Side-chain swaps in a minibinder against bacterial ribosomal protein uS17

The target is the bacterial small ribosomal subunit protein uS17.

Target sequence: MKKLKGTIVSDKMEKTRVVEISRLKKHSLYKKFIKVTRRFKAHDEKNEYKTGDEVIIEETRPISKDKRWKIVEKTKENKASEANETNEANEASEANEAIS

Starting minibinder: QHYRETEAFVSLDAQKRILSALKKGKPVFFEAIDENGKVRQAFIPLFEPPPTEGVEEITIEFFDDNGNLWILTFDFSDPKKPPTLDVKILVKEQ

Predicted complex (target, then binder):
């Protein structure tokens, strides 16, 4: 069961939120930075999470044709699960400014 | 530090090569033509395939050798069609 930490970037759809997860990495051979950002549709049964919220999403069986994730908690206090990608997503956002 | 945004266009062959490189996690060279007709060359330093299962959209950002920021957006929202690619470049003014 996979958990990812991301930020809600859209709350326009009923019971559905778009969650964004970013990773910034430096290629070890070419010594060049690359930032990869993924967006997922995640289920929010109660419409309780809004754009700007930092959340944890969990992989589930498909709820609909396009939804394989659900939002399990809001992590504004940095109490998120210990998922490695979650920490990289936050660092990638800040590190992108530092590249220039 | 001043940037100007421009759209850029890549051939269908280049789009297929970029998508293949994304899926394989391999570096890729390609050319694009910006809105002013200027040919620009890019190198994406991929080294691992990003997971695409259940993804709506993937955006790749990297700098070229002139300090311009390239932004490639792959739209996976329609699972019945190949993903589409949008290319934008933030051109460094000085």
């Amino acid at each position: 069961m996979k958990k990812l930490k991301g930020t809600i970037v859209s709350d326009k759809m009923e019971k559905t939120r778009v969650v964004e997860i970013s990773r910034l990495k430096k290629h070890s051979l070419y010594k060049k930075f690359i930032k990869v950002t993924r967006r997922f549709k995640a289920h929010d049964e109660k419409n309780e999470y809004k754009t700007g919220d930092e959340v944890i999403i969990e992989e589930t069986r498909p709820i609909s044709k396009d939804k394989r994730w659900k939002i399990v908690e809001k992590t504004k206090e940095n109490k998120a699960s210990e998922a490695n990608e979650t920490n990289e997503a936050n660092e990638a956002s800040e590190a992108n400014e530092a590249i220039s | 530090q001043h940037y100007r945004e421009t759209e850029a266009f890549v051939s269908l062959d280049a789009q297929k090569r970029i998508l293949s490189a994304l899926k394989k996690g391999k570096p890729v060279f390609f050319e694009a033509i910006d809105e002013n007709g200027k040919v620009r060359q890019a190198f994406i330093p991929l080294f691992e395939p990003p997971p695409t299962e259940g993804v709506e959209e993937i955006t790749i950002e990297f700098f070229d050798d002139n300090g311009n920021l390239w932004i490639l957006t792959f739209d996976f929202s329609d699972p019945k069609k190949p993903p589409t690619l949008d290319v934008k470049i933030l051109v460094k003014e000085q």

Every structure and binding outcome described here was computed, and none was measured.

Candidate 1. With binder Pro51 swapped to Lys, predicted binding was essentially preserved. This loop proline had rested against target Arg38, whereas the lysine gave up that contact and sat near target Lys2. Two neighbouring positive charges would normally be unwelcome, but a flexible lysine may have kept the cost small. The starting design remained the reference.

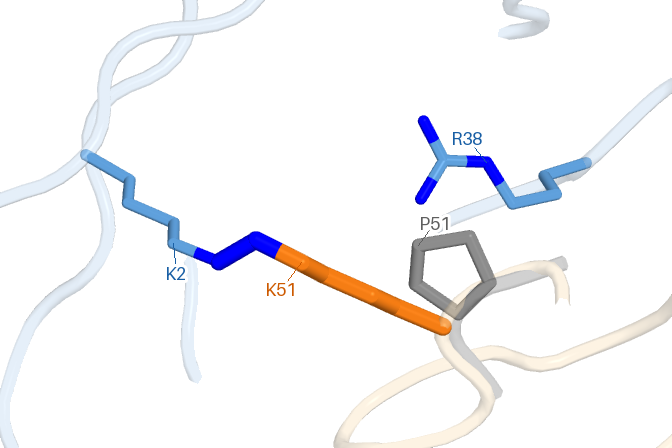
Pro51 to Lys beside target Lys2 and Arg38, with the old side chain in gray, the new one in orange and target residues in blue. In every panel, a dashed line is a polar contact in that particular model; the description keeps to bonds found in a majority of the models.

Candidate 2. Engineered into the reference, Ile58 to Ala loosened predicted binding drastically. Ile58, in the binder's fourth strand, had only grazed target Val36, Thr37 and Arg38, yet with alanine no reliable complex could be modelled. That strand paired backbone to backbone with the target, so the isoleucine may have mattered by supporting its shape. The swap was dropped.

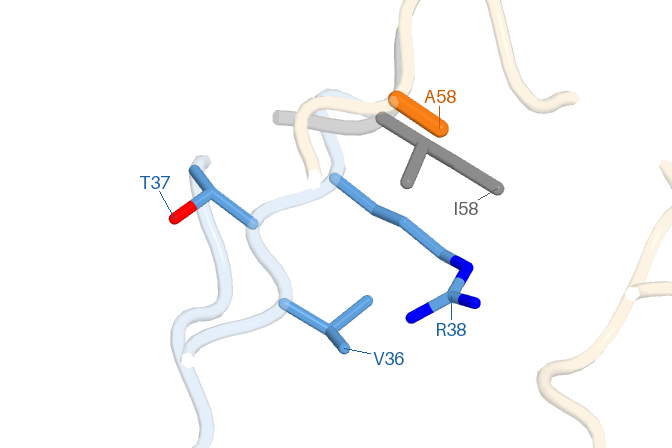
Ile58 to Ala, with target Val36, Thr37 and Arg38.

Candidate 3. The variant combining Val55 to Gln and Ile58 to Ser was predicted to bind far worse. Val55, in the loop leading into the fourth strand, had leaned on target Arg38 and Phe40. Both swaps replaced branched hydrocarbon with polar groups, and no dependable pose emerged. Shrinking residue 58 had already been enough to do that, so the effect of Gln55 stayed unknown. Neither was kept.

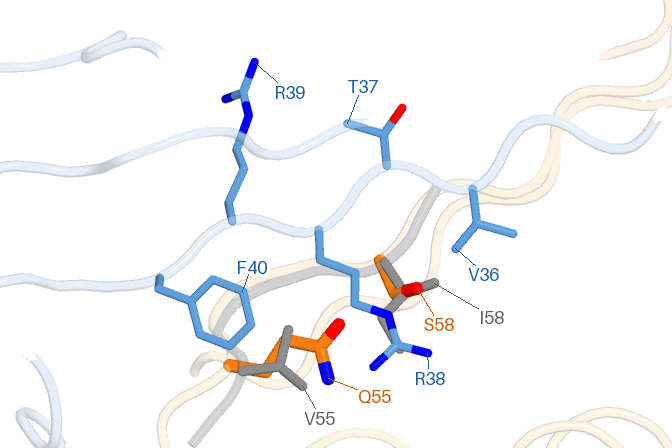
Val55 to Gln and Ile58 to Ser, with the target stretch from Val36 to Phe40.

Candidate 4. Swapping Gln1 to His left modelled binding about where it was. The binder's first residue had just brushed Ser100 at the target's far end, and the histidine found no consistent partner. So marginal a contact probably had little to contribute, and the reference kept Gln1.

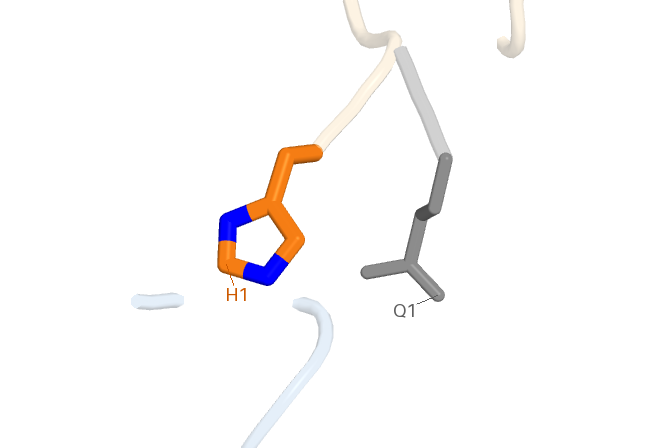
Gln1 to His, with the old binder laid onto the new pose and no target residue near enough to draw.

Candidate 5. Introduced into the reference, Thr59 to Tyr weakened predicted binding. Binder Thr59 had hydrogen-bonded through its backbone to the backbone of target Thr37. Tyrosine kept that pairing, added a hydrogen bond to target Glu20, and lay against Thr37 and Arg39. These gains did not explain the decline, although a large ring might have been awkward beside the paired strands. Threonine stayed.

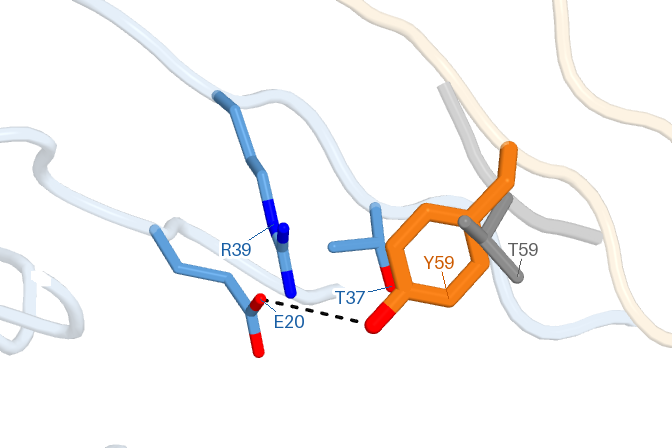
Thr59 to Tyr, with target Glu20, Thr37 and Arg39.

Candidate 6. The variant carrying Phe47 to Met and Glu56 to Arg was expected to bind worse. Loop residue Phe47 had touched target Lys25 and His27, while methionine reached only His27. At the start of the fourth strand, Arg56 kept the backbone bond to target Arg39 but stopped packing against that residue and brought a positive charge close to target Lys41. Binder Pro50 also lost touch with target Val36. Repulsion was a plausible cause, though neither swap was tested alone, and both were discarded.

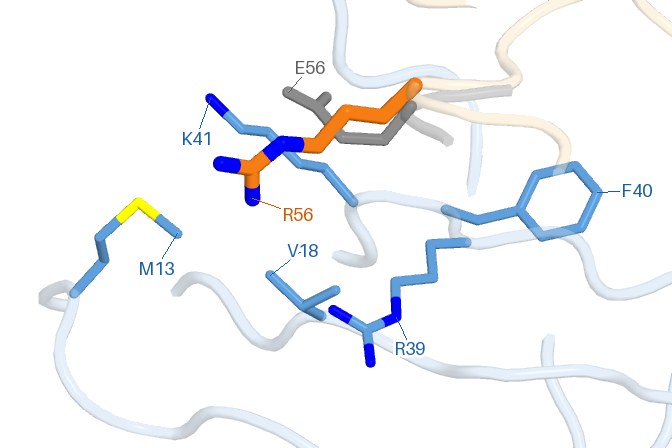
Glu56 to Arg, with target residues including Arg39, Phe40 and Lys41.

Candidate 7. With Phe43 to Thr and Phe47 to Glu, computed binding diminished. Phe43, on the binder's third strand, had lain against target Tyr30 and Lys32, and the smaller threonine held neither. Glu47 traded the ring's packing for a salt bridge to target Lys25. Elsewhere, binder Phe62 gained contact with target Ile34 and binder Pro50 left target Val36. The lost nonpolar contacts may have outweighed the new charge pair, and the reference was unchanged.

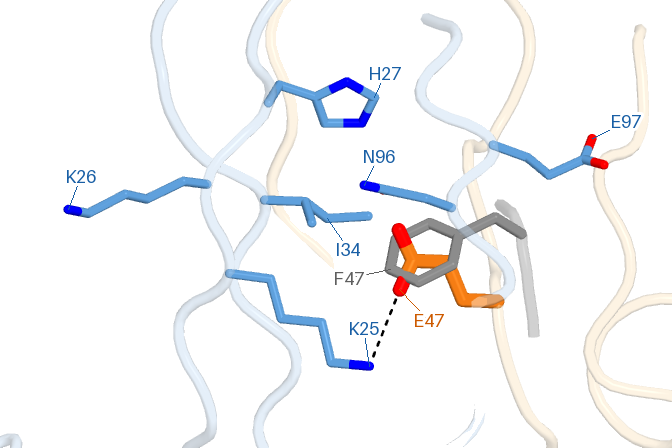
Phe47 to Glu, with target residues including Lys25, His27 and Ile34.

Candidate 8. Built into the reference together, Ile58 to Phe and Thr59 to Leu sharply loosened predicted binding. The complex could no longer be placed with confidence, leaving no new contacts to interpret. The original residues, which sat along target Val36 to Arg38, were both beta-branched, a shape that suits strands. Losing that feature twice in a row may have unsettled the pairing. The swaps were set aside.

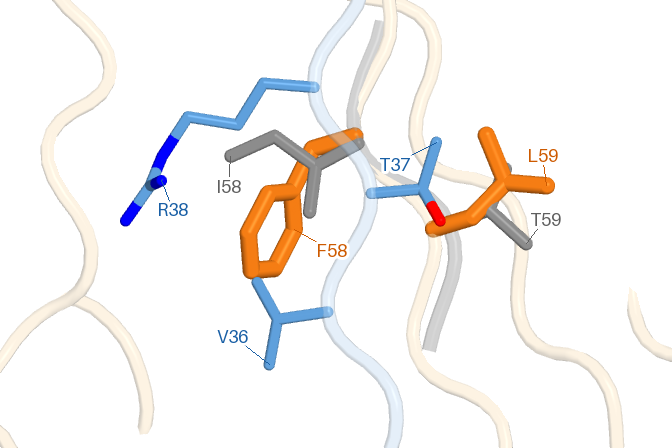
Ile58 to Phe and Thr59 to Leu, with target Val36, Thr37 and Arg38.

Candidate 9. The variant with Ile44 to Phe and Ile58 to His bound far worse in the prediction. Ile44, in the third strand, had made only glancing contact with target Ile34, much as Ile58 had with Val36 to Arg38. With rings at both positions, no trustworthy pose was found. Both isoleucines may have had structural roles, but Phe44 could not be judged separately from His58. Neither went forward.

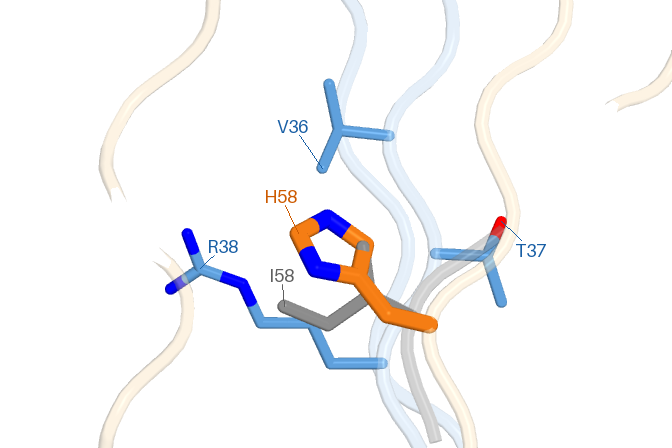
Ile58 to His, with target Val36, Thr37 and Arg38.

Candidate 10. On swapping Glu56 to Gln, predicted binding held roughly steady. Glutamine retained the backbone bond to target Arg39 and the packing on Arg39 and Lys41. It also touched target Phe40 and hydrogen-bonded to the backbone of target Asp66. A negative charge therefore seemed dispensable here, or the added contacts made up for it. The reference kept Glu56.

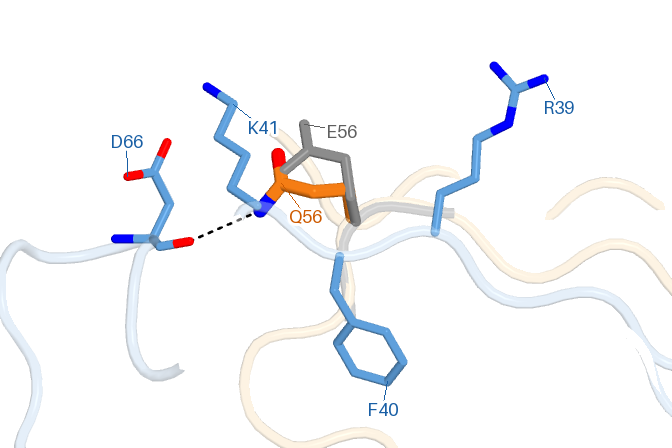
Glu56 to Gln, with target Arg39, Phe40, Lys41 and Asp66.

Candidate 11. Engineered into the reference, Glu61 to Gln tightened predicted binding. Both versions of this fourth-strand residue paired with the backbone of target Lys35, but only the glutamate packed against that lysine. A salt bridge from binder Glu53 to target Arg68 also disappeared. The contacts offered no clear reason for the gain, which came from a single neutralizing swap. This candidate became the reference.

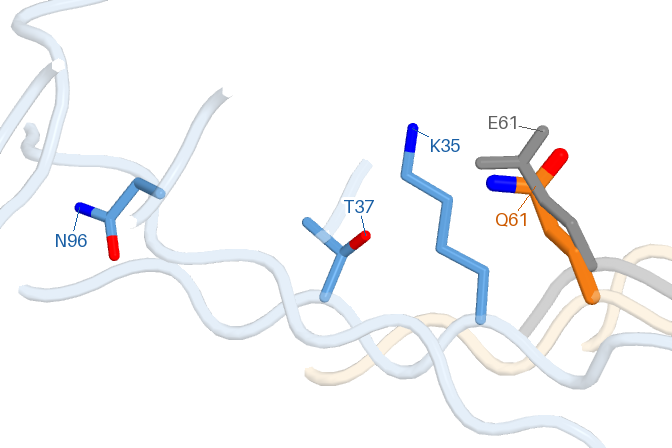
Glu61 to Gln, with target Lys35, Thr37 and Asn96.

Candidate 12. The variant pairing Glu57 to Asp with Asp65 to Gln was predicted to bind about equally. The shorter Asp57 kept its backbone bond and packing with target Arg39 but lost the salt bridge to it. In the loop after the fourth strand, Gln65 gave up the salt bridge to target Lys32 and found no lasting replacement. Exposed charge pairs compete with water, which may be why losing these mattered so little. The reference stood.

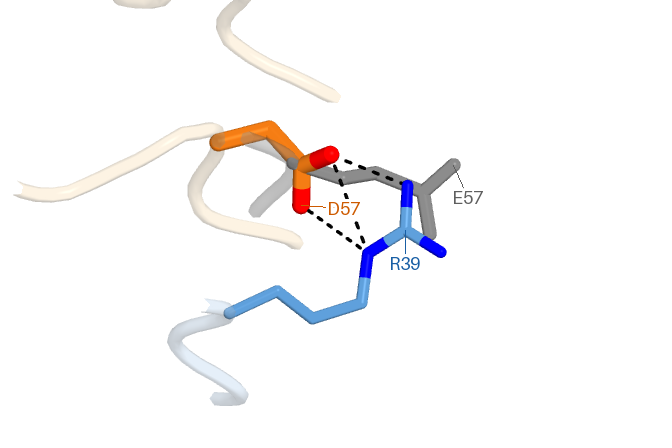
Glu57 to Asp, with target Arg39.

Candidate 13. With Phe43 to Leu and Pro51 to Asp, modelled binding was enhanced. Leucine preserved the packing on target Tyr30 that threonine had lost. Asp51 replaced proline's packing on target Arg38 with a hydrogen bond involving the backbone, and formed a salt bridge with target Lys2. Binder Glu57, meanwhile, stopped packing against target Arg39. An acid suited this basic corner, but the credit could not be divided between the swaps. Both entered the new reference.

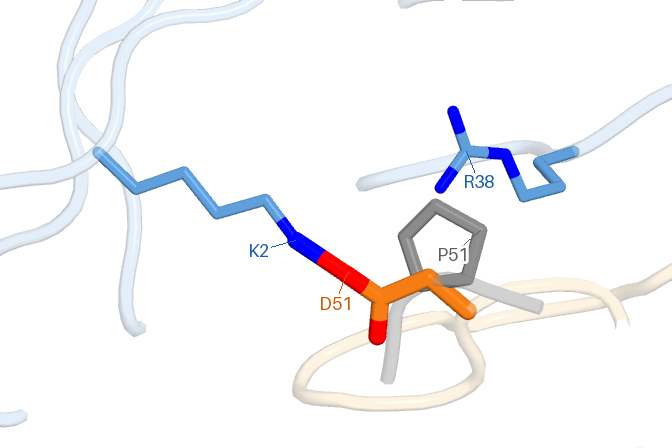
Pro51 to Asp, with target Lys2 and Arg38.

Candidate 14. Added to that reference, Glu53 to Gln and Ile58 to Tyr greatly weakened predicted binding. In the binder loop, Gln53 turned a like-charge encounter with target Glu59 into a hydrogen bond. Tyr58 extended the isoleucine's packing on target Arg38 to Val36. Binder Glu48 gained a salt bridge to target Lys25, while binder Phe47 left target Ile34. These mostly favorable-looking changes did not account for the result. Replacing Ile58 was the likelier cause, given the earlier candidates, and both swaps were dropped.

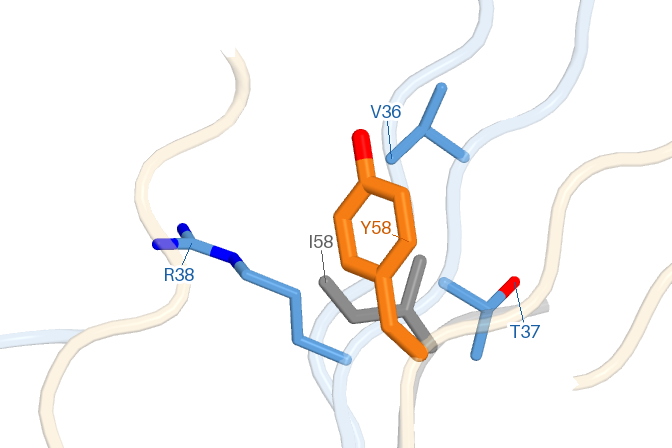
Ile58 to Tyr, with target Val36, Thr37 and Arg38.

Candidate 15. The variant with Phe47 to Ser and Glu56 to Asp was expected to bind better. Phe47 had been touching target Lys25, His27 and Ile34, and serine kept only His27. Asp56 retained the backbone bond to target Arg39 and the packing on Lys41, but lost the salt bridge that Glu56 had by then formed with Lys41. Elsewhere, binder Pro27 gained contact with target His27, binder Glu48 bridged to target Lys25, and binder Leu69 left target Ile99. Smaller side chains may have let their neighbours settle more closely, though neither swap was isolated. This became the reference.

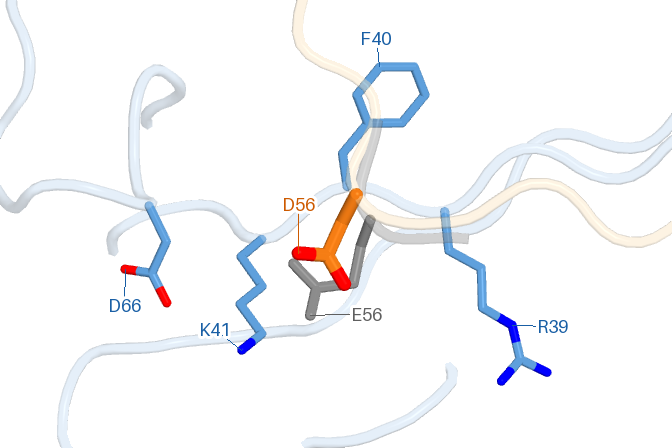
Glu56 to Asp, with target Arg39, Phe40, Lys41 and Asp66.

Candidate 16. After swapping Pro45 to Asn and Phe62 to Val, computed binding fell steeply. Loop residue Pro45 had nestled against target His27, Lys32 and Ile34, whereas asparagine merely skimmed His27 and Ile34. In the fourth strand, Val62 packed on Ile34, which Phe62 had only brushed along with target Phe33. Binder Ser47 and Gln61 gained contacts with target Lys25 and Lys35, respectively. However, binder Pro27 lost target His27 and Tyr30, and binder Leu43 also lost Tyr30. Removing the rigid proline or the large ring may have disturbed this whole patch, and neither swap was retained.

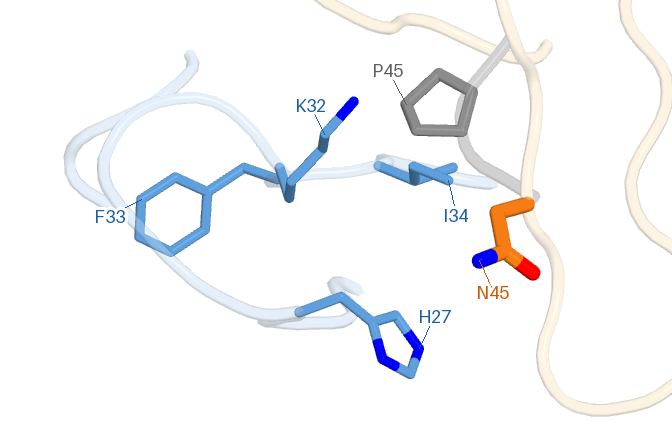
Pro45 to Asn, with target His27, Lys32, Phe33 and Ile34.

Candidate 17. Engineered into the reference, Phe63 to Leu preserved predicted binding, more or less. The fourth-strand phenylalanine had rested on Ala98 and Ile99 in the target's terminal helix. Leucine only grazed Ala98, but binder Leu69 regained contact with Ile99, perhaps compensating. The reference kept Phe63.

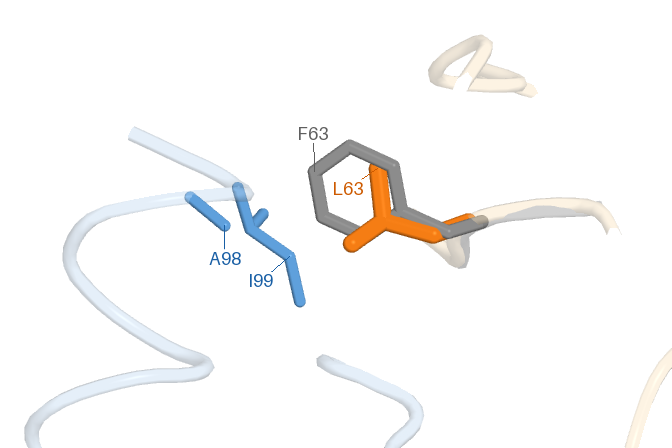
Phe63 to Leu, with target Ala98 and Ile99.

The best design overall was candidate 15, carrying Phe43 to Leu, Phe47 to Ser, Pro51 to Asp, Glu56 to Asp and Glu61 to Gln. It was predicted to bind far better than the starting design, with a confidently modelled interface.

Final minibinder: QHYRETEAFVSLDAQKRILSALKKGKPVFFEAIDENGKVRQALIPLSEPPDTEGVDEITIQFFDDNGNLWILTFDFSDPKKPPTLDVKILVKEQ

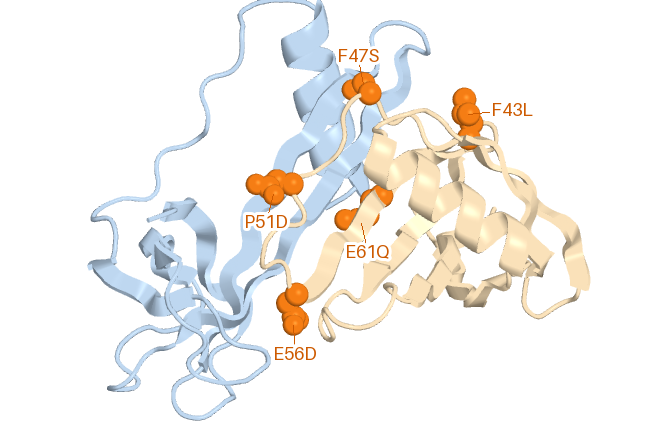
The whole final complex, with the target in pale blue, the binder in pale orange and the side chains that differ from the start as orange spheres.

For this target, the predictions favored a binder strand paired with the backbone of target Lys35, Thr37 and Arg39, here through binder residues 56, 57, 59 and 61. Within it they favored Ile at 58, since every candidate replacing it fared far worse, whether the substitute was small, polar or aromatic. They also preferred Thr over Tyr at 59 and Gln over Glu at 61.

The favored designs also covered target His27, Tyr30, Lys32 and Ile34 with nonpolar side chains, from binder Pro27, Leu43, Pro45, Leu46 and Ile60. Leucine was enough at 43 and a small serine served at 47, while Pro45 and Phe62 looked safest left in place. Binder Val55 covered target Arg38 and Phe40.

Around these contacts, the best model placed binder Glu48 by target Arg23 and Lys25, Asp51 by target Lys2, and Asp56 by target Lys41, although the salt bridges from binder 57 and 65 appeared optional. The predictions argued against replacing Ile58, stripping the packing around target Tyr30 and, more tentatively, putting a positive charge beside target Lys41. Extra contacts alone were no assurance of better predicted binding.